The binder, an antibody Fv, covers a face of β-strands and the edge of a neighbouring helix on an HMA domain-containing protein from Sulfodiicoccus acidiphilus. This surface mixes exposed hydrophobic side chains with charged ones. Every structure and outcome here comes from computational prediction, and none from a binding measurement.

Target sequence: MSEFRAELTVTDVTCDRCARRVEEALKSLEGVREVKVELLPSGRALVSLSLTRELGEDLIREALRNASAGTRHNYTILHYTVVG

Starting design: VH: EVQLQQSGPELVQPGASVKISCKTSGYTSKFEGIHWVKQSHGKSLEWIGGILLLDGDISYKQSFKDKATLTVDKSSSTAYMELNSLTSEDSAVYYCATRFYEYWGQGTLVTVSA VL: DILLTQSPAILSVSPGERVSFSCRASQSVGTRLHWFQQRINGSPRLLIEYASNLASGIPSRFSGSGSGTDFTLTINSVESEDIADYYCQQRSGFIRTFGSGTKLEIK

A model of the two together, with the target as the first chain:
Amino acid sequence: MSEFRAELTVTDVTCDRCARRVEEALKSLEGVREVKVELLPSGRALVSLSLTRELGEDLIREALRNASAGTRHNYTILHYTVVG
Amino acid sequence: EVQLQQSGPELVQPGASVKISCKTSGYTSKFEGIHWVKQSHGKSLEWIGGILLLDGDISYKQSFKDKATLTVDKSSSTAYMELNSLTSEDSAVYYCATRFYEYWGQGTLVTVSA
Amino acid sequence: DILLTQSPAILSVSPGERVSFSCRASQSVGTRLHWFQQRINGSPRLLIEYASNLASGIPSRFSGSGSGTDFTLTINSVESEDIADYYCQQRSGFIRTFGSGTKLEIK
């Protein structure tokens, strides 16, 4: 079975609630099997995605934008890398 | 698969410095960051610090800021930790680990002779 | 720093028994609590991440539960290969801390 992984750095993820919003938003995308979110210094998070198919960065960016809508946060991507 | 290979054991004099390496393999195209962890004999694990973001941000536990210096050579996918001004309290096994702690190196024993 | 207290320091059980390891945090860590196994002369091995998620390649006899401040690692039928030290780790912020560990012995 094909396995894809993506890793990204997301801004303005400052607490456990932000991490949960990011997890939920990305888990809802078709093809996402697993989401890991690690909180980092300066309000950043490292996000690891396990995928069953390739996923466009624009879909991820839209999901993050929607997850921060109505909050005082703005989840944006600093770095995005597909890891095989 | 991801593998972390650490440099071999060190026997050093008090006051000296030592530089431990952690070579990563199995990443697709670039270095992805490393944590360093200390384990003194018969004691628990203690996080030292890490290079945690792709842009090279380095974070240290406060107690290690003046003891450890973390560096990376991205072209060889090798991370380094230098320990300075060694004392017997620095005698320990030192591990490197990946950013989500999924993979660990085999450990590097540092022994500071009395 | 968030202090993690593991109890007891030593668990001694017979093969096939169910065993539980306790980890208590000095303040809430949500579900950002992870478990590691370390066999004698070995490196730490990730067992459970985010309180209850079994890591890749870990036998199903291992499980984790809890949230907030109280966490449990359980082995539902201990095998001889499970002789090891077990550590909890929290990552609710950027400073990581580990518990003092619990040693599992087989009678």
């Amino acid at each position: 079975m094909s396995e894809f992984r993506a890793e990204l750095t997301v801004t303005d993820v400052t607490c456990d609630r932000c991490a949960r919003r990011v997890e939920e938003a990305l888990k809802s995308l078709e093809g996402v099997r697993e989401v890991k979110v690690e909180l980092l210094p300066s309000g950043r998070a490292l996000v690891s995605l396990s995928l069953t198919r390739e996923l466009g960065e624009d879909l991820i960016r839209e999901a993050l934008r929607n997850a921060s809508a109505g909050t005082r946060h703005n989840y944006t991507i600093l770095h995005y890398t597909v890891v095989g | 698969e991801v593998q972390l290979q650490q440099s071999g054991p060190e026997l050093v004099q008090p006051g000296a410095s030592v530089k431990i390496s952690c070579k990563t393999s199995g990443y697709t195209s670039k270095f992805e960051g490393i944590h360093w962890v200390k384990q003194s004999h018969g004691k628990s694990l203690e996080w030292i610090g890490g290079i945690l973001l792709l842009d090279g941000d380095i974070s240290y536990k406060q107690s290690f800021k003046d003891k450890a210096t973390l560096t990376v050579d991205k072209s060889s996918s090798t991370a380094y930790m230098e320990l300075n001004s060694l004392t017997s309290e620095d005698s320990a096994v030192y591990y490197c680990a990946t950013r989500f702690y999924e993979y660990w190196g085999q450990g590097t024993l540092v022994t500071v002779s009395a | 720093d968030i202090l993690l207290t593991q109890s007891p320091a030593i668990l001694s059980v017979s093969p096939g028994e169910r065993v539980s390891f306790s980890c208590r945090a000095s303040q809430s860590v949500g579900t950002r609590l992870h478990w590691f196994q370390q066999r004698i002369n070995g490196s730490p091995r990730l067992l459970i991440e985010y309180a209850s998620n079994l890591a890749s390649g870990i036998p199903s006899r291992f499980s984790g539960s809890g949230s907030g401040t109280d966490f449990t690692l359980t082995i539902n039928s201990v095998e001889s290969e499970d002789i090891a030290d077990y550590y909890c780790q929290q990552r609710s912020g950027f400073i990581r801390t580990f518990g003092s560990g619990t040693k599992l012995e087989i009678k």

Binder residues are marked VH or VL and numbered sequentially along each chain; unmarked residues belong to the target. Each mutant is built on and compared with the reference, the best design so far.

## Mutant 1

Is VH p.Asp55Gly/VL p.Arg32Phe/VL p.Tyr50Phe/VL p.Phe94Tyr predicted to make a better or a worse binder? A far worse one, with no reliable pose.

In the reference, VH Asp55 pairs with Arg44, VL Arg32 with Asp16 and Glu23, and VL Tyr50 hydrogen-bonds to Glu38 and the Val37 backbone. The replacements cannot make these side-chain bonds, which plausibly matters, though no single culprit emerges.

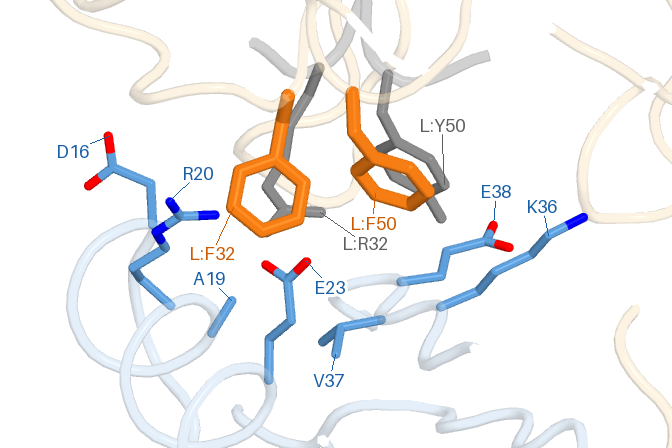
VL p.Arg32Phe/VL p.Tyr50Phe near Asp16, Glu23 and Glu38, with old side chains gray, new ones orange and target residues blue. Each close-up shows one of several predicted models, with close polar atoms joined by dashes; the discussion ignores those that don't recur across predictions.

## Mutant 2

Is the binder expected to bind better with VL p.Phe94Tyr alone? No, about the same.

Either ring in this CDR-L3 position rests against Leu40 and Pro41, so the added hydroxyl seems to matter little. The reference stays.

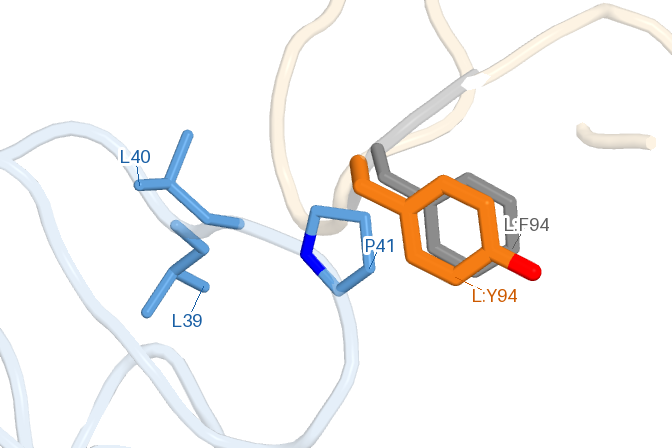
VL p.Phe94Tyr beside Leu40 and Pro41.

## Mutant 3

With VL p.Ser92Tyr, would you expect a stronger or weaker binder? Much weaker, by prediction.

VL Ser92, in CDR-L3, only grazes Leu39. The mutant yields no trustworthy pose, so contacts cannot explain the drop.

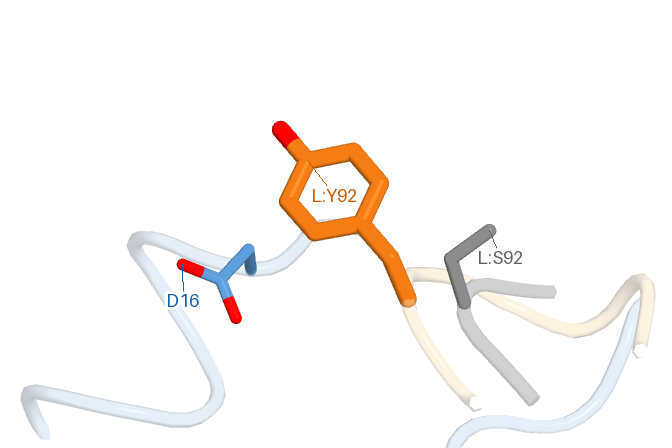
VL p.Ser92Tyr with Asp16.

## Mutant 4

Is VL p.Thr31Gln/VL p.Glu49Trp positive, negative or null for predicted affinity? Negative, most likely.

In the framework, VL Trp49 lies against Glu34 and Lys36 but gives up the glutamate's salt bridge to Lys36. VL Tyr50 also loses its bond to Glu38, and VL Gln31 finds no lasting partner. The added bulk apparently fails to repay the lost polar contacts.

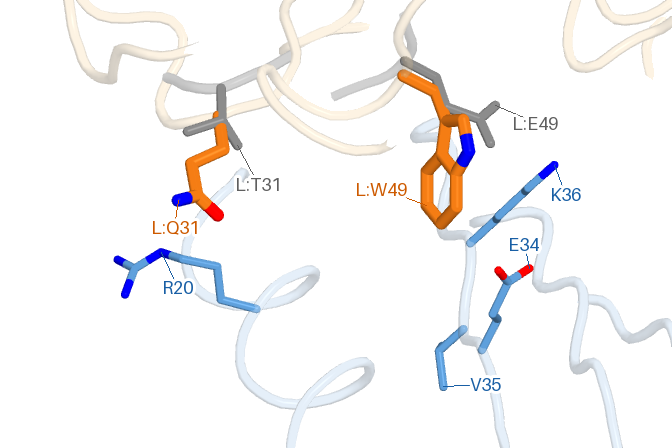
VL p.Thr31Gln/VL p.Glu49Trp near Arg20, Glu34 and Lys36.

## Mutant 5

Does VH p.Phe31Ile/VH p.Arg99Val/VL p.Arg91Gly/VL p.Phe94His give a better or a worse predicted binder? Neither; it stays comparable.

VH Ile31, in CDR-H1, nestles against Leu8, Leu46 and His79 through Thr81, where phenylalanine had no stable contact. However, the salt bridges from VH Arg99 to Glu7 and VL Arg91 to Glu38 disappear, and VL His94 keeps Pro41 but not Leu40. Gains and losses may cancel, and the reference stays.

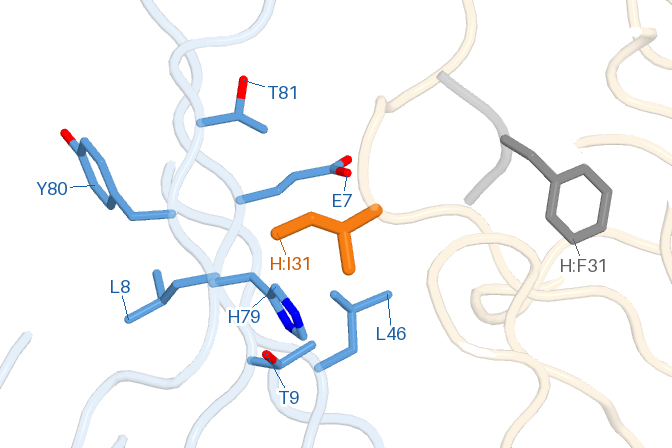
VH p.Phe31Ile near Leu8, Leu46 and His79, with the old binder overlaid on the new pose.

## Mutant 6

Is binding predicted to improve with VH p.Phe31Ile/VH p.Arg99Phe/VL p.Gly30Ser/VL p.Phe94Tyr? Yes, and this becomes the reference.

VH Ile31 again settles onto the strands. In CDR-H3, VH Phe99 trades the Glu7 salt bridge for packing against Glu38, Leu40 and Leu46, while VH Ser29 picks up a hydrogen bond to Glu7. VL Ser30 bonds to Asp16, and VL Tyr94 retains Leu40 and Pro41. Broader hydrophobic coverage probably helps, but the credit is shared.

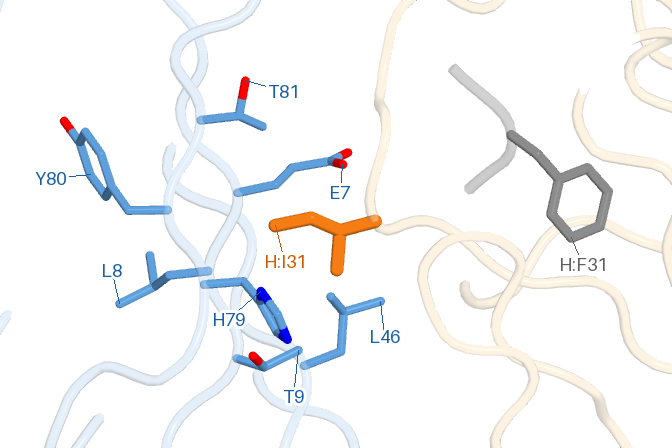
VH p.Phe31Ile near Glu7, Leu8 and Thr81, with the old binder superposed on the new pose.

## Mutant 7

Would VH p.Tyr27Met/VH p.Thr28Val/VL p.Tyr50Asn/VL p.Ser92Asn make the modelled binding stronger or weaker? Weaker.

VH Tyr27 had hydrogen-bonded to Glu7, while VL Tyr50, in CDR-L2, leaned on Lys36 and bonded to Glu38. Neither replacement holds a contact. VH Val28 gains packing on Val83 and VL Asn92 brushes Asp16, seemingly too little compensation.

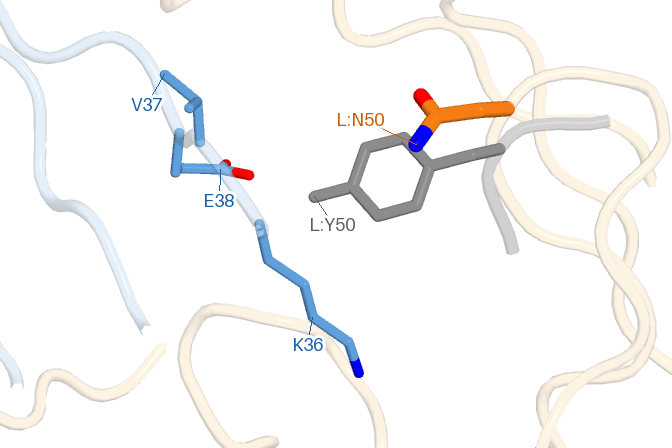
VL p.Tyr50Asn beside Lys36, Val37 and Glu38.

## Mutant 8

How would you rate VH p.Asp57Asn/VH p.Ser59Asp/VH p.Phe100Ala/VL p.Tyr50Arg for predicted affinity? Strongly negative, most likely, with no dependable pose.

In the reference, VH Phe100 spans Lys36, Glu38, Leu46 and Ser48, with VL Tyr50 also against Lys36. Removing both rings may hollow out the interface, although the changes at VH Asp57, by Arg44, and VH Ser59, by Pro41, could contribute.

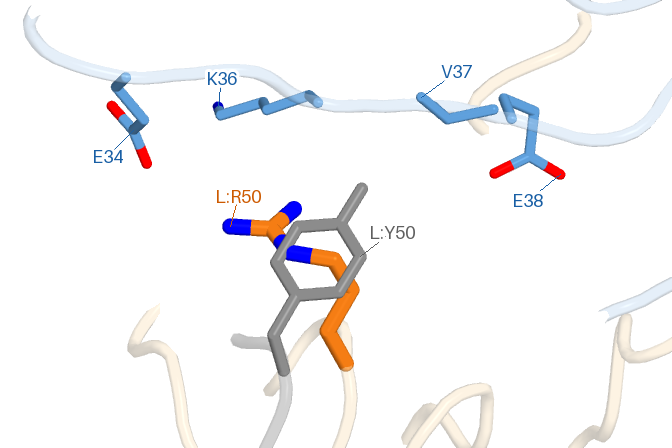
VL p.Tyr50Arg near Glu34, Lys36 and Glu38.

## Mutant 9

Should VH p.Ser29Asp/VH p.Glu32Arg/VH p.Asp55Thr/VL p.Ser30Asp yield a better or a worse binder? Neither; the prediction is comparable, and the reference stays.

VH Arg32 turns a like-charge encounter with Glu7 into a salt bridge, but now sits near Arg5. VL Asp30 pairs with Arg20 instead of bonding to Asp16. Meanwhile, VH Thr55 forfeits the Arg44 bridge, VH Asp29 loses the Glu7 bond, and VH Ile31 slips off His79 and Thr81. The exchanges appear to balance.

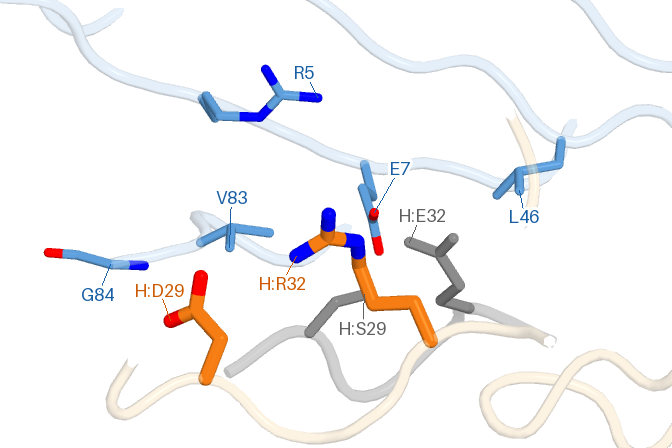
VH p.Ser29Asp/VH p.Glu32Arg near Arg5, Glu7 and Val83.

## Mutant 10

Does the model favor binding with VH p.Ser29His/VH p.Lys30Gln/VL p.Ser30His/VL p.Arg32Lys? No, it predicts worse binding.

In CDR-L1, VL Lys32 keeps only Glu23 of the arginine's partners, and VL His30 bonds to Arg20, so both let go of Asp16. The new VH residues merely skim the surface, and VH Ile31 loses much of its packing. Either set of losses could be responsible.

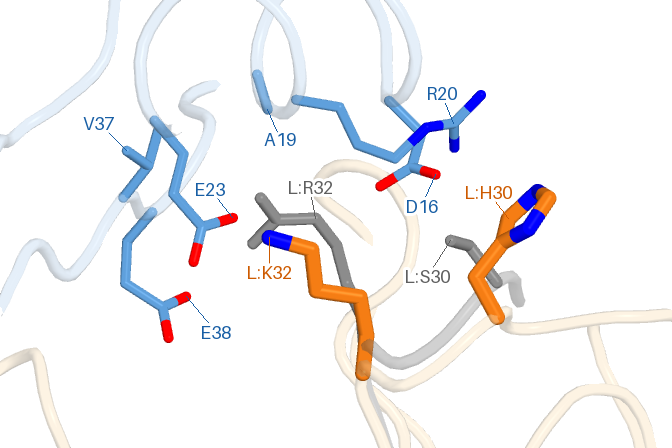
VL p.Ser30His/VL p.Arg32Lys beside Asp16, Arg20 and Glu23.

## Mutant 11

If VH p.Ser29Asn/VH p.Glu32Asp/VL p.Arg91Ile/VL p.Gly93Phe is made, is predicted binding stronger or weaker? Much weaker.

Glu38 loses both its salt bridge from VL Arg91 and its hydrogen bond from VL Tyr50. VH Asn29 drops the Glu7 bond, VH Asp32 still puts negative charge near Glu7, and VL Phe93 finds no partner. Mutant 5 tolerates losing VL Arg91, so that bridge alone may not explain the fall.

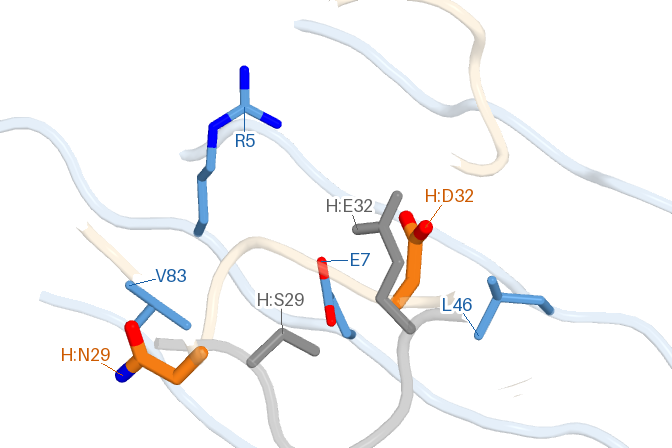
VH p.Ser29Asn/VH p.Glu32Asp near Glu7 and Leu46.

## Mutant 12

Rate VH p.Asp57Leu/VL p.Ser92Tyr for predicted affinity: positive, negative or null? Positive, most likely, and it becomes the reference.

In CDR-H2, VH Leu57 exchanges a salt bridge with Arg44 for hydrophobic contact with Leu40. VL Tyr92 lies against Asp16. The same tyrosine fares badly in mutant 3, so its effect seems to depend on the surrounding sequence.

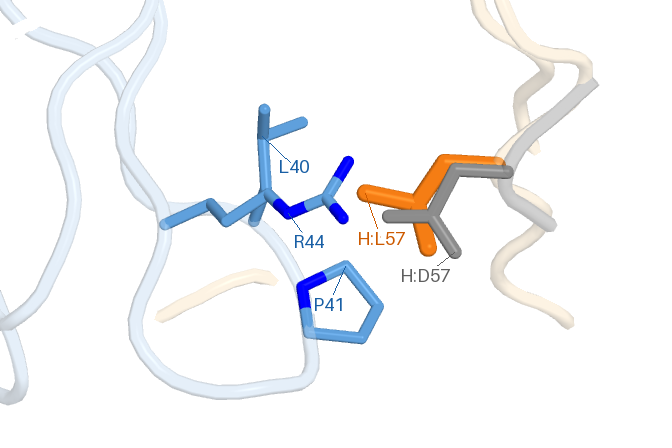
VH p.Asp57Leu beside Leu40, Pro41 and Arg44.

## Mutant 13

Does VL p.Arg32Lys make a better or a worse binder in the model? A worse one.

Arginine reaches Asp16, Glu23 and the Val37 backbone, whereas lysine holds only Glu23. With the charge unchanged, this suggests that the broad guanidinium group matters because it serves several partners at once.

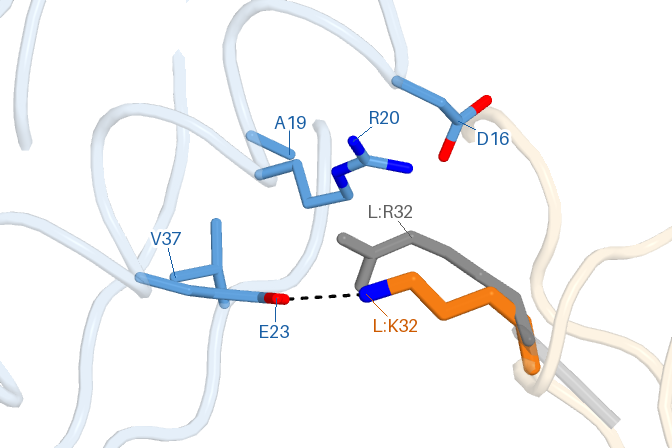
VL p.Arg32Lys with Asp16, Glu23 and Val37.

## Mutant 14

Is the target predicted to be bound better with VH p.Leu54Val? Yes, and the substitution is carried forward.

Valine keeps this CDR-H2 contact with His79, and VH Asp55 now presses on His79 too. A shorter side chain may let the loop sit closer, but VH Ile31 loses Leu8 and Leu46, so the contacts explain the gain only partly.

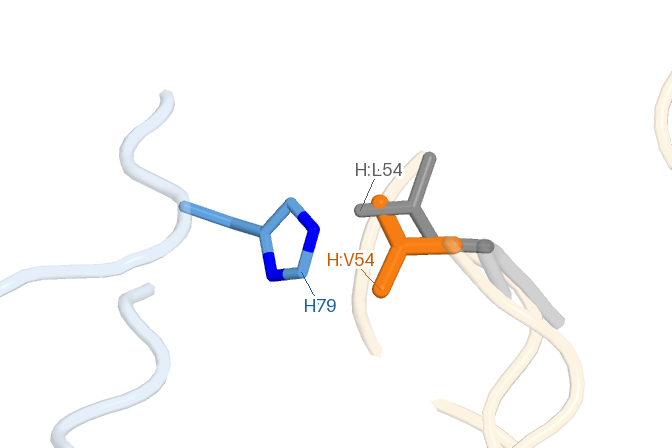
VH p.Leu54Val against His79.

## Mutant 15

Would you expect stronger or weaker binding from VH p.Gly33Val/VH p.Leu53Val/VH p.Glu102Ala/VL p.Thr31Asn? Stronger, by prediction, making this the reference.

VH Val33, in CDR-H1, reaches Leu40, which glycine did not, while VH Phe99 shifts from Leu40 and Leu46 to Arg5. VH Val53 and VL Asn31 make no stable contact. VH Ala102 gives up a salt bridge to Lys36, and VL Arg32 loses its Val37 bond. New packing plausibly outweighs these losses, though no substitution is isolated.

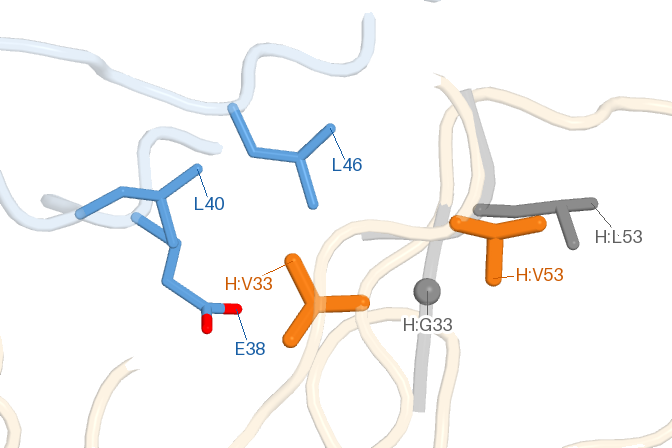
VH p.Gly33Val/VH p.Leu53Val near Glu38, Leu40 and Leu46.

## Mutant 16

Is the computed effect of VH p.Leu57Asp/VL p.Arg91Ser on affinity positive, negative or null? Strongly negative, most likely.

VH Asp57 regains the Arg44 salt bridge but surrenders leucine's packing on Leu40, Pro41 and Arg44. VH Val33 also leaves Leu40, and VL Arg96 loses its bond to the Leu39 backbone. Uncovering this hydrophobic patch is a likely cost. VL Arg91 has no stable target contact in this reference, though its replacement could act indirectly.

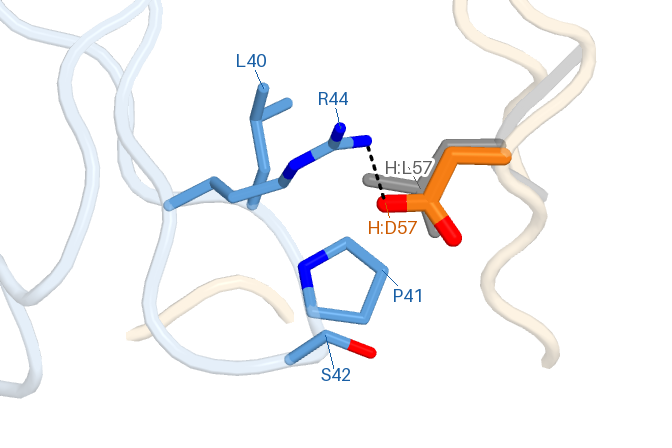
VH p.Leu57Asp beside Leu40, Pro41 and Arg44.

## What the predictions favor

The best design is mutant 15, which accumulates the substitutions of mutants 6, 12 and 14. It is predicted to bind far better than the starting design, with a confidently modelled interface.

Final design: VH: EVQLQQSGPELVQPGASVKISCKTSGYTSKIEVIHWVKQSHGKSLEWIGGILVVDGLISYKQSFKDKATLTVDKSSSTAYMELNSLTSEDSAVYYCATFFYAYWGQGTLVTVSA VL: DILLTQSPAILSVSPGERVSFSCRASQSVSNRLHWFQQRINGSPRLLIEYASNLASGIPSRFSGSGSGTDFTLTINSVESEDIADYYCQQRYGYIRTFGSGTKLEIK

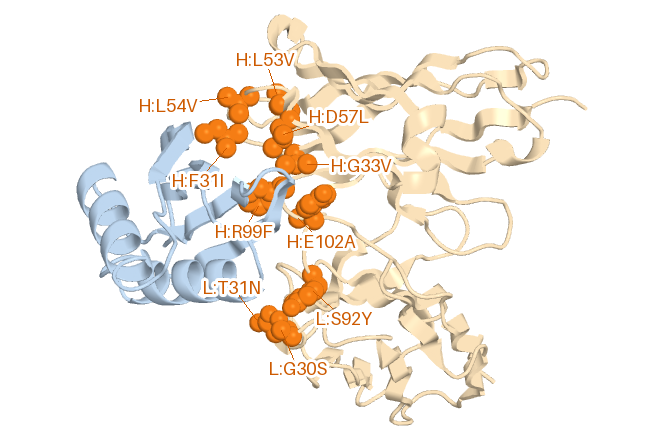
The final complex, with the target pale blue, the binder pale orange and side chains that differ from the start as orange spheres.

The predictions favor hydrophobic cover over Leu40 and Pro41, supplied by VH Val33, Leu52 and Leu57 and an aromatic ring at VL 94. Compact branched side chains at VH 31 and VH 54 suit the patch around His79. The rings of VH Phe100 and VL Tyr50 cover the Lys36 region, and every mutant replacing either fares worse, though always alongside other changes.

Among polar contacts, the clearest preference is for arginine at VL 32, spanning Asp16 and Glu23. The favored design also keeps small hydrogen-bonding serines at VH 29 and VL 30, acidic VH Asp55 and VL Glu49 opposite Arg44 and Lys36, and basic VL Arg96 opposite Glu38.

The predictions argue against lysine or phenylalanine at VL 32, against stripping the central rings, and against trading packing on Leu40 for a salt bridge. Bulk at VL 92 calls for caution, since tyrosine there appears in both a large predicted loss and a gain.